Antibody variants against an Enterobacterales galectin

The target is a galectin from Enterobacterales: MNFINCIHNKFLEQLFPKGLQEPVLLGQLGLDLADRASINIHVTQKPAIEINKWGVWGEDYNIIVIKLIGQFLSKIDVINWQCVDFCFLEFSQEDDIIQLNFNGNAWSVKIELRSLTFQGCDVYIK

The starting antibody Fv, numbered sequentially along each chain, is: VH: QVQLVQSGAEVKKPGASVKVSCKASGYTFTSYSINWMRQAPGQGLEWMGWIFAGSGNPTYADKFQGRVTFTLDTSISTAYMELSRLRSDDTAVYYCARSNGWEAILDYWGQGTLVTVSS VL: DVVMTQSPLSLPVTLGQPASISCRSSQSLLLGKGHNYLHWYLQKPGQSPQLLIYLASNRASGVPDRFSGSGSGTDFTLKISRVEAEDVGVYYCMQALKLPLTFGQGTKLEIK

Computed backbone of the complex, before any changes:
Amino acid sequence: MNFINCIHNKFLEQLFPKGLQEPVLLGQLGLDLADRASINIHVTQKPAIEINKWGVWGEDYNIIVIKLIGQFLSKIDVINWQCVDFCFLEFSQEDDIIQLNFNGNAWSVKIELRSLTFQGCDVYIK
Amino acid sequence: QVQLVQSGAEVKKPGASVKVSCKASGYTFTSYSINWMRQAPGQGLEWMGWIFAGSGNPTYADKFQGRVTFTLDTSISTAYMELSRLRSDDTAVYYCARSNGWEAILDYWGQGTLVTVSS
Amino acid sequence: DVVMTQSPLSLPVTLGQPASISCRSSQSLLLGKGHNYLHWYLQKPGQSPQLLIYLASNRASGVPDRFSGSGSGTDFTLKISRVEAEDVGVYYCMQALKLPLTFGQGTKLEIK
Repeated sequence: MNFINCIHNKFLEQLFPKGLQEPVLLGQLGLDLADRASINIHVTQKPAIEINKWGVWGEDYNIIVIKLIGQFLSKIDVINWQCVDFCFLEFSQEDDIIQLNFNGNAWSVKIELRSLTFQGCDVYIK
Repeated sequence: QVQLVQSGAEVKKPGASVKVSCKASGYTFTSYSINWMRQAPGQGLEWMGWIFAGSGNPTYADKFQGRVTFTLDTSISTAYMELSRLRSDDTAVYYCARSNGWEAILDYWGQGTLVTVSS
Repeated sequence: DVVMTQSPLSLPVTLGQPASISCRSSQSLLLGKGHNYLHWYLQKPGQSPQLLIYLASNRASGVPDRFSGSGSGTDFTLKISRVEAEDVGVYYCMQALKLPLTFGQGTKLEIK
């Protein structure tokens, strides 16, 4: 099971049918109410399908921002947020608990929650 | 001292399966991935996939999808690779190697396991 | 898949002389805050591979300073300033940006 399947969204599964196969960037972690978070993941991986309104990959956009809401948070650990960079996302899902680990040499972000809900995508070019 | 020790050489017939073990020591096993590579005689290195020891989530190279299975026994810090429906061109030395999951740096390698597939 | 192309494939060198090995990727390996996802390994005769250089230019622990890595994007170089007898073996580059992870064909370094 890959991370994209964990979200249970058909549009995301069409974009990334083999899941996320490149390093990603945790671009935003927003804390709202005691048990919710906004989690925005920036992806430089080319989608498997064309989306007309986004234009041409590599010319009009080369980054997709996957916007998620996490619910029923039980743990958030953040070490050296200012150092956050691209990394391969490490995740697990057991017994209704989802664990997301973003790690680097001198930084980490660990998130434990029970559900992830897809909110939409933004695209841009960098 | 980080160490990865693999099981011994195997001789198999076409159509059989082989299971190679990789026992880790000297570090927190569940904080790293175990990668599997192979090297046919006189050839280069080929990545087969990895398994994150903390979650047990495997990732397989497409070439091996459907024939290879990665498993763990975290109680003894051991990873396993099983390759099924063996062919003569699966004859190779199979290596395990540790990586961090974020940069895929293969910093410690096992000694290798020769698997010979012959009729 | 990202294709990694090494040159030369065979590299005879006189002891004490410099050596240079090229690695080219079919797509850029540069991502994030300037990291190139390219690693170098040495496989000495009869041994398993060992890490030499990670992220294009960083020496792994215990690797002598006569080894250096450079390059960015698609073109990378491993240099040995003064070849010693213990440097004999096959050198591999590996890209770590896109799954599946892929290796170059290898460069066999030999003493003349």

All structures and outcomes here are computed predictions, plausible but untested by experiment.

What does light-chain L31F do to the starting design? The variant comes out far behind in the prediction. L31, in CDR-L1, nestles against target P23, T44 and F86, and with phenylalanine there the model cannot place the antibody reliably. The ring may be too bulky or rigid for this largely nonpolar patch. The start remains the incumbent, the best design so far.

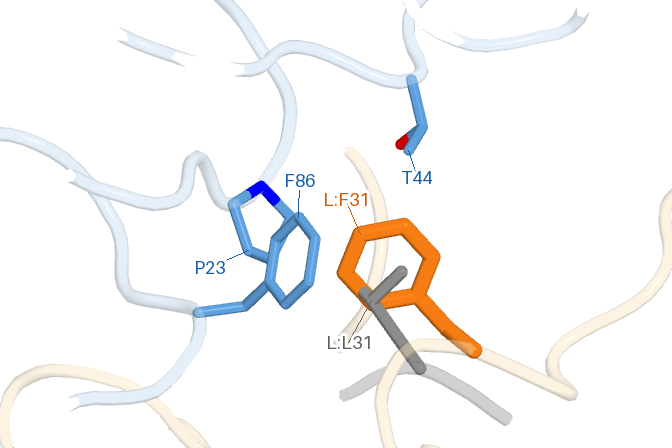
Light-chain L31F beside target P23, T44 and F86, with the old side chain gray, the new one orange and target residues blue. Each close-up shows one of several predicted models, with close polar atoms joined by dashes; a bond that most other predictions lack is treated as absent in the text.

How does light-chain Y37D fare? By the model, it is far less likely to bind. The CDR-L1 tyrosine rests against target P23 and hydrogen bonds to the backbone of F86, whereas the variant has no dependable binding position. Aspartate probably suits these oily surroundings poorly, being short and charged.

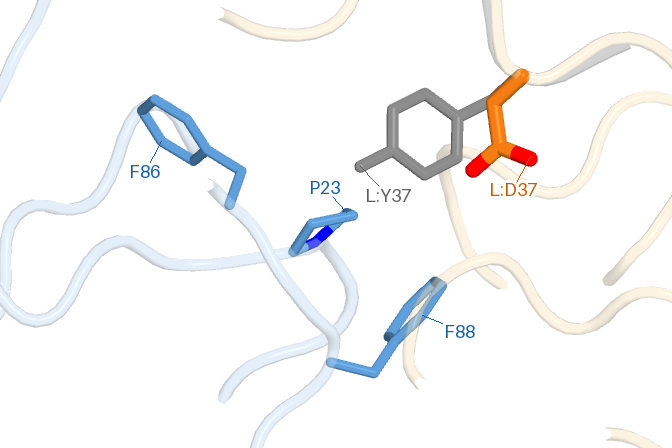
Light-chain Y37D, overlaid on the incumbent's pose, with target P23, F86 and F88.

What about heavy-chain W102L with light-chain Y37M? The prediction puts this pair far behind. W102, in CDR-H3, lies across target C87, N103 and G104, while Y37 meets target P23 and F86. With both rings gone, no convincing complex forms. Hydrophobic character alone seems insufficient, though either mutation could be responsible.

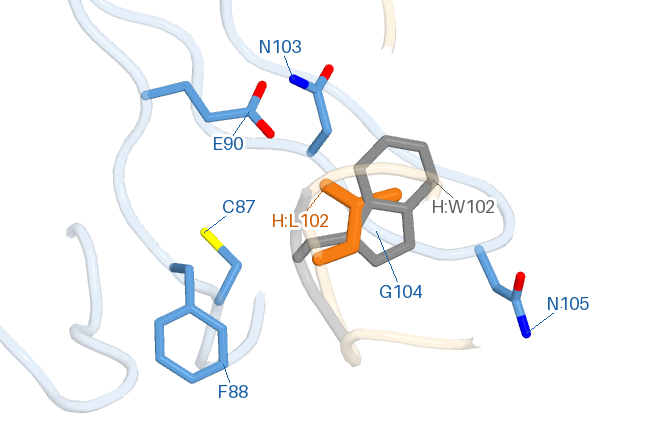
Heavy-chain W102L among target C87, F88, E90, N103, G104 and N105.

Where does light-chain L31F/L97Y land? It lands far behind the incumbent in the prediction. Both leucines touch target P23, and the variant's placement is too uncertain to read new contacts. L31F is a large setback alone, so this says little about L97Y.

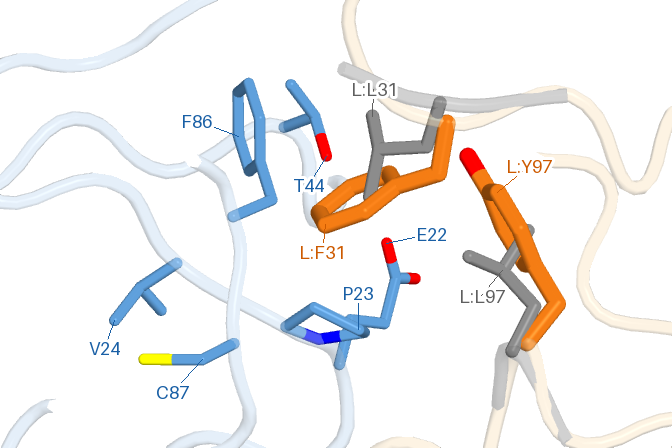
Light-chain L31F/L97Y, overlaid on the incumbent's pose, near target E22, P23, T44 and F86.

What happens with a smaller side chain, light-chain L31V? The model finds it far less likely to bind. Leucine's fit against target P23, T44 and F86 again gives way to an unresolved complex. Since both larger and smaller hydrophobic residues fare badly, the patch appears to select for leucine's reach and shape.

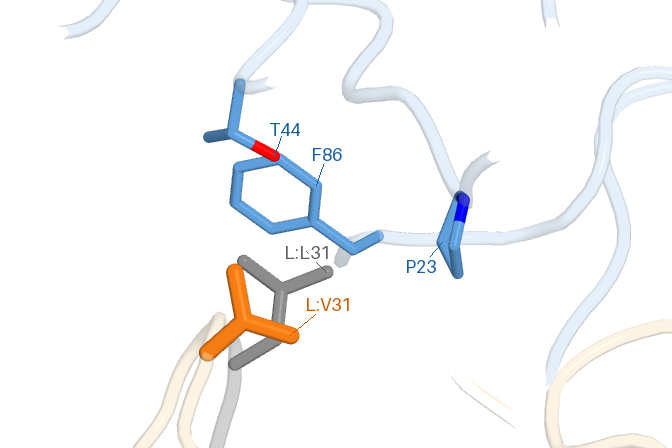
Light-chain L31V next to target P23, T44 and F86.

How does heavy-chain A53T with light-chain L101F compare? It comes out far ahead in the prediction and becomes the incumbent. Light-chain L101, in CDR-L3, has no lasting target contact, but phenylalanine reaches target F88, which heavy-chain W50 and light-chain L99 already touch. Heavy-chain S55 and G101 gain backbone hydrogen bonds to target E90 and F88 respectively, while light-chain K33 and Y37 lose their bonds to the backbone of target Q82 and F86. Heavy-chain position 53 makes no consistent contact before or after, so fuller aromatic packing around F88 is the likelier explanation, although neither mutation is tested alone.

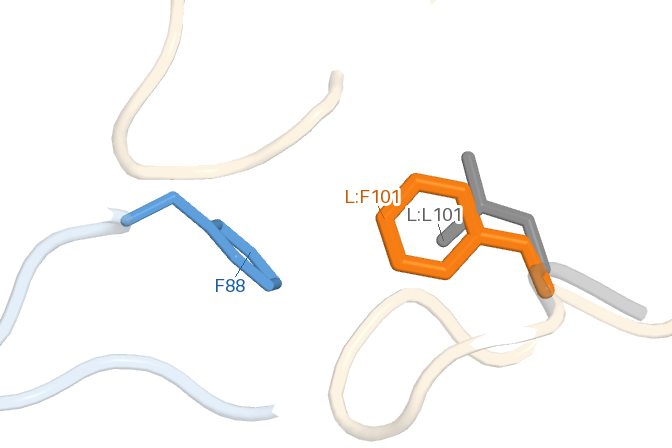
Light-chain L101F with target F88.

What follows from heavy-chain W50S/W102S? Binding becomes far less likely, by the model. In the incumbent, W50 of CDR-H2 presses on target F88, and W102 covers target C87 and N103 through N105. The variant finds no reliable position, presumably because serine offers so little packing surface, but the two losses cannot be separated.

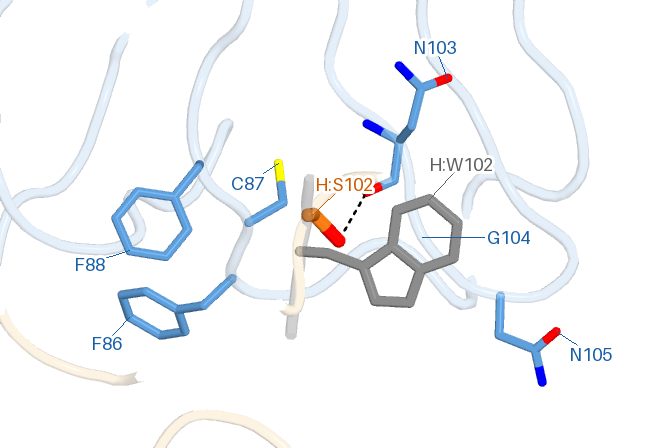
Heavy-chain W102S near target C87, F88, N103, G104 and N105.

And heavy-chain F52W with light-chain F101V? This variant comes out behind in the prediction. F52, in CDR-H2, touches target L89 and E90, while tryptophan touches F88 and E90. Valine gives up the light-chain contact with F88, heavy-chain G101 loses its backbone bond there, and heavy-chain N57 leaves target F91. The light-chain K33 and Y37 hydrogen bonds return, which suggests they matter less than the arrangement around F88.

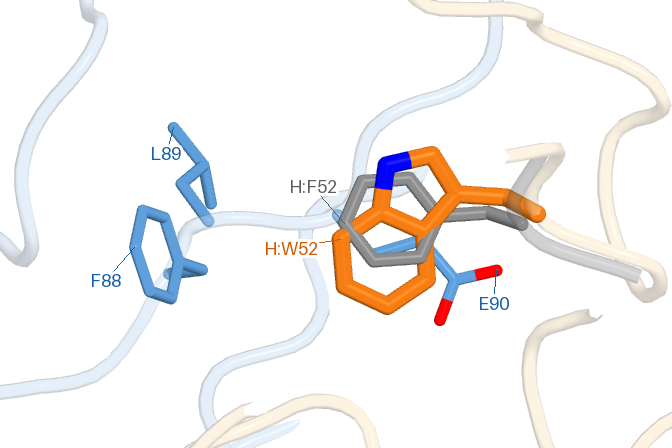
Heavy-chain F52W beside target F88, L89 and E90.

What is the effect of heavy-chain G101N? The model rates it more likely to bind, and the mutation is carried forward. Asparagine keeps glycine's backbone-to-backbone hydrogen bond with target F88. The gains are next door, where heavy-chain W102 and E103 both form hydrogen bonds to target N105, although heavy-chain N57 loses touch with target F91. Replacing a flexible glycine may settle CDR-H3 into a shape that presents its neighbors better.

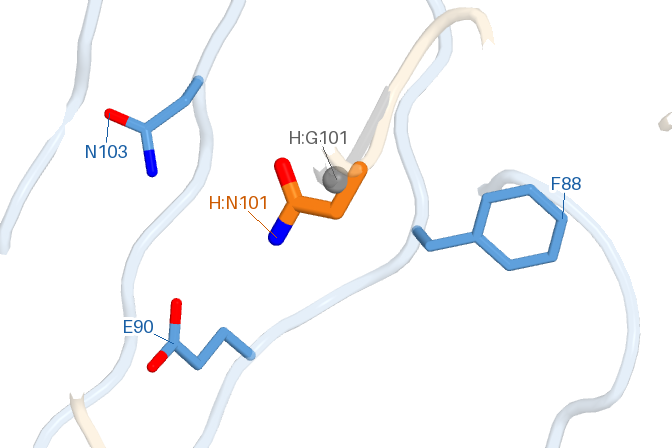
Heavy-chain G101N with target F88, E90 and N103.

How does heavy-chain W102N with light-chain A96L do? It falls far behind the new incumbent in the prediction. Asparagine still touches target C87 and G104 and bonds to the backbone of N105, but the packing against N103 and N105 disappears, as does the bond from heavy-chain E103. Light-chain position 96 only grazes target F88 either way. The missing tryptophan ring is a plausible cause, though A96L may contribute.

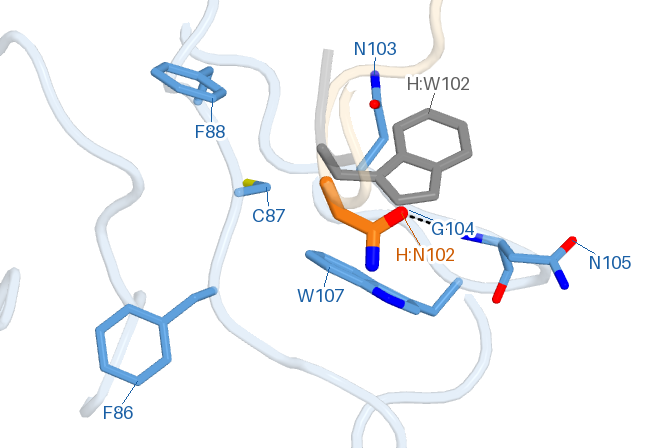
Heavy-chain W102N among target C87, N103, G104, N105 and their neighbors.

What does heavy-chain F52H change? By the model, the variant is far less likely to bind. Both rings lie against target E90, so the contacts do not explain the drop. Histidine's smaller, more polar ring may simply make a poorer packing surface.

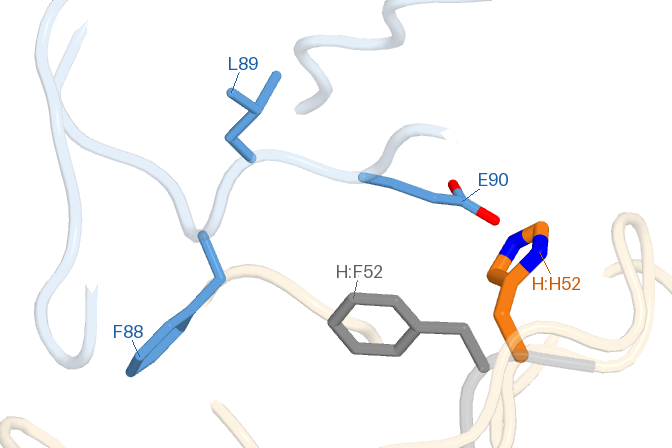
Heavy-chain F52H next to target F88, L89 and E90.

Where does heavy-chain W102S with light-chain L99E stand? The prediction places it behind the incumbent. Of tryptophan's target contacts, serine retains only C87, and heavy-chain E103 loses its bond to target N105. Glutamate preserves leucine's packing against target Q21 and F88 and its backbone bond with Q21, while light-chain Y37 settles against target P23. The visible losses point toward W102S without isolating it.

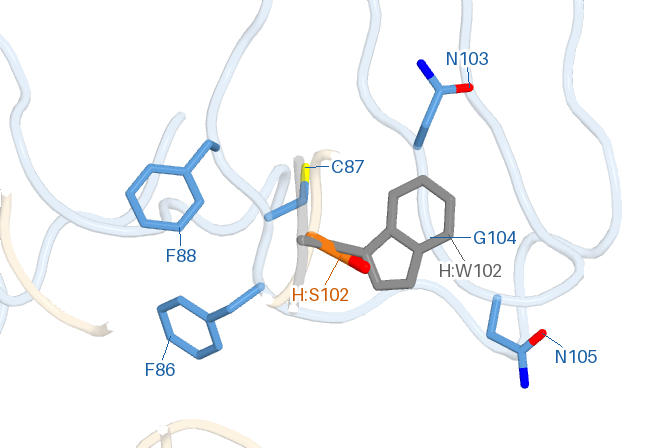
Heavy-chain W102S with target F86, C87, F88, N103, G104 and N105.

How does heavy-chain N101L with light-chain Y37N turn out? The model judges it less likely to bind. Leucine keeps the backbone bond with target F88, but both CDR-H3 hydrogen bonds to target N105 vanish. On the light chain, asparagine loses tyrosine's faint contact with target F86, and L31 slips off target T44. Replacing glycine with just any side chain may not be enough to shape CDR-H3, though Y37N could also account for the decline.

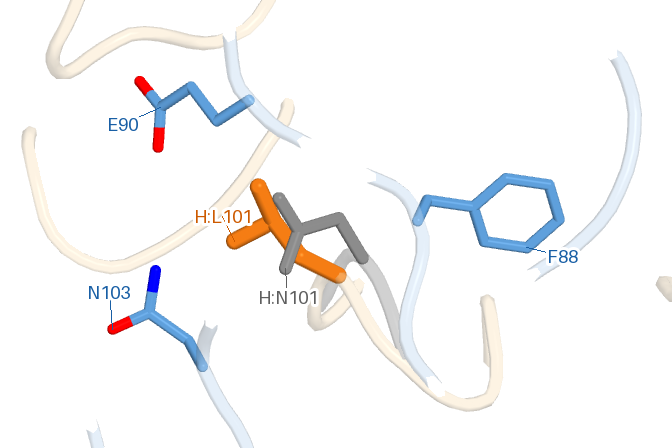
Heavy-chain N101L with target F88, E90 and N103.

What comes of light-chain L97F? It is about level in the prediction, and the incumbent stays. The CDR-L3 leucine touches target P23, whereas phenylalanine leans on E22. Light-chain Y37 picks up target P23 and light-chain K98 picks up target Q21, so the exchanges may roughly cancel.

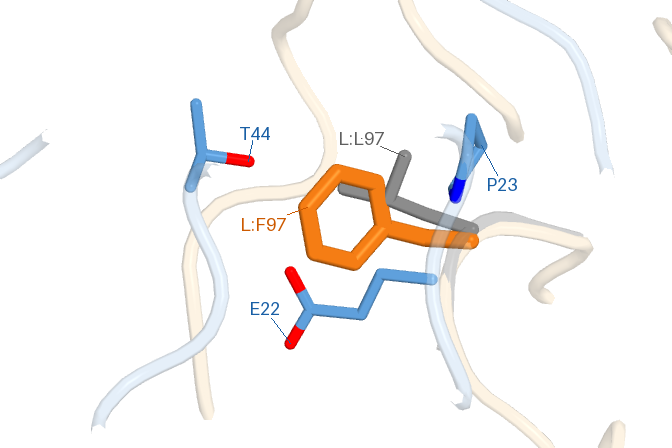
Light-chain L97F near target E22, P23 and T44.

What does light-chain L31G/G32K bring? The variant comes out far behind in the prediction. Glycine at 31 gives up leucine's hold on target P23, T44 and F86. Position 32, which only brushes target D85 and F86 as glycine, reaches T44, I63 and F86 as lysine, and light-chain K33 gains a salt bridge to target D85. These additions apparently cannot offset losing the leucine and both CDR-H3 bonds to target N105.

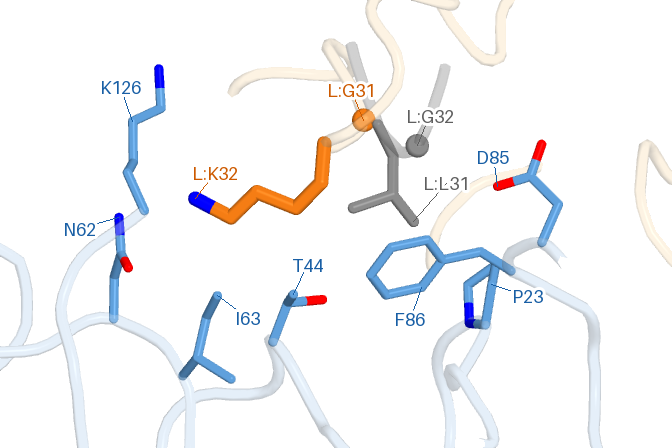
Light-chain L31G/G32K among target P23, T44, I63, D85 and F86.

The best design overall carries heavy-chain A53T/G101N and light-chain L101F, and comes out far ahead of the start in the prediction, with a confidently modelled interface: VH: QVQLVQSGAEVKKPGASVKVSCKASGYTFTSYSINWMRQAPGQGLEWMGWIFTGSGNPTYADKFQGRVTFTLDTSISTAYMELSRLRSDDTAVYYCARSNNWEAILDYWGQGTLVTVSS VL: DVVMTQSPLSLPVTLGQPASISCRSSQSLLLGKGHNYLHWYLQKPGQSPQLLIYLASNRASGVPDRFSGSGSGTDFTLKISRVEAEDVGVYYCMQALKLPFTFGQGTKLEIK

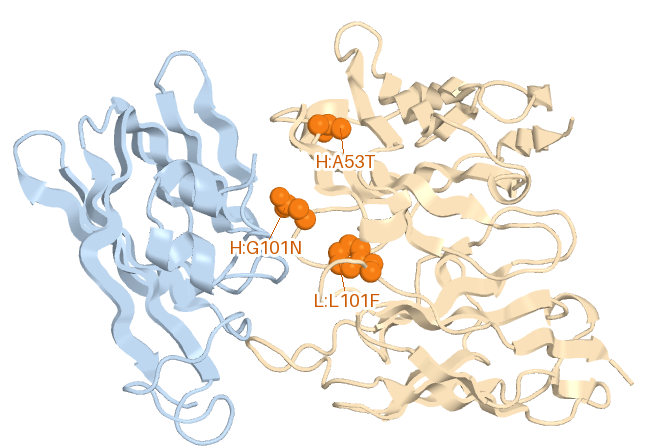
The whole final complex, with the target pale blue, the antibody pale orange and the side chains that differ from the start as orange spheres.

The predictions favor a binder that surrounds target F88 with aromatic rings, here heavy-chain W50 and light-chain F101. On the heavy chain, they prefer phenylalanine at 52 against target E90, asparagine at 101, and tryptophan at 102, which covers target C87 and N103 through N105 and joins heavy-chain E103 in bonding to N105. On the light chain, they favor leucine at 31 against target P23, T44 and F86, and tyrosine at 37, while 97 accepts leucine or phenylalanine. They argue against resizing light-chain L31, placing aspartate at light-chain 37 or histidine at heavy-chain 52, and probably against shrinking heavy-chain W102, though that is never tested alone.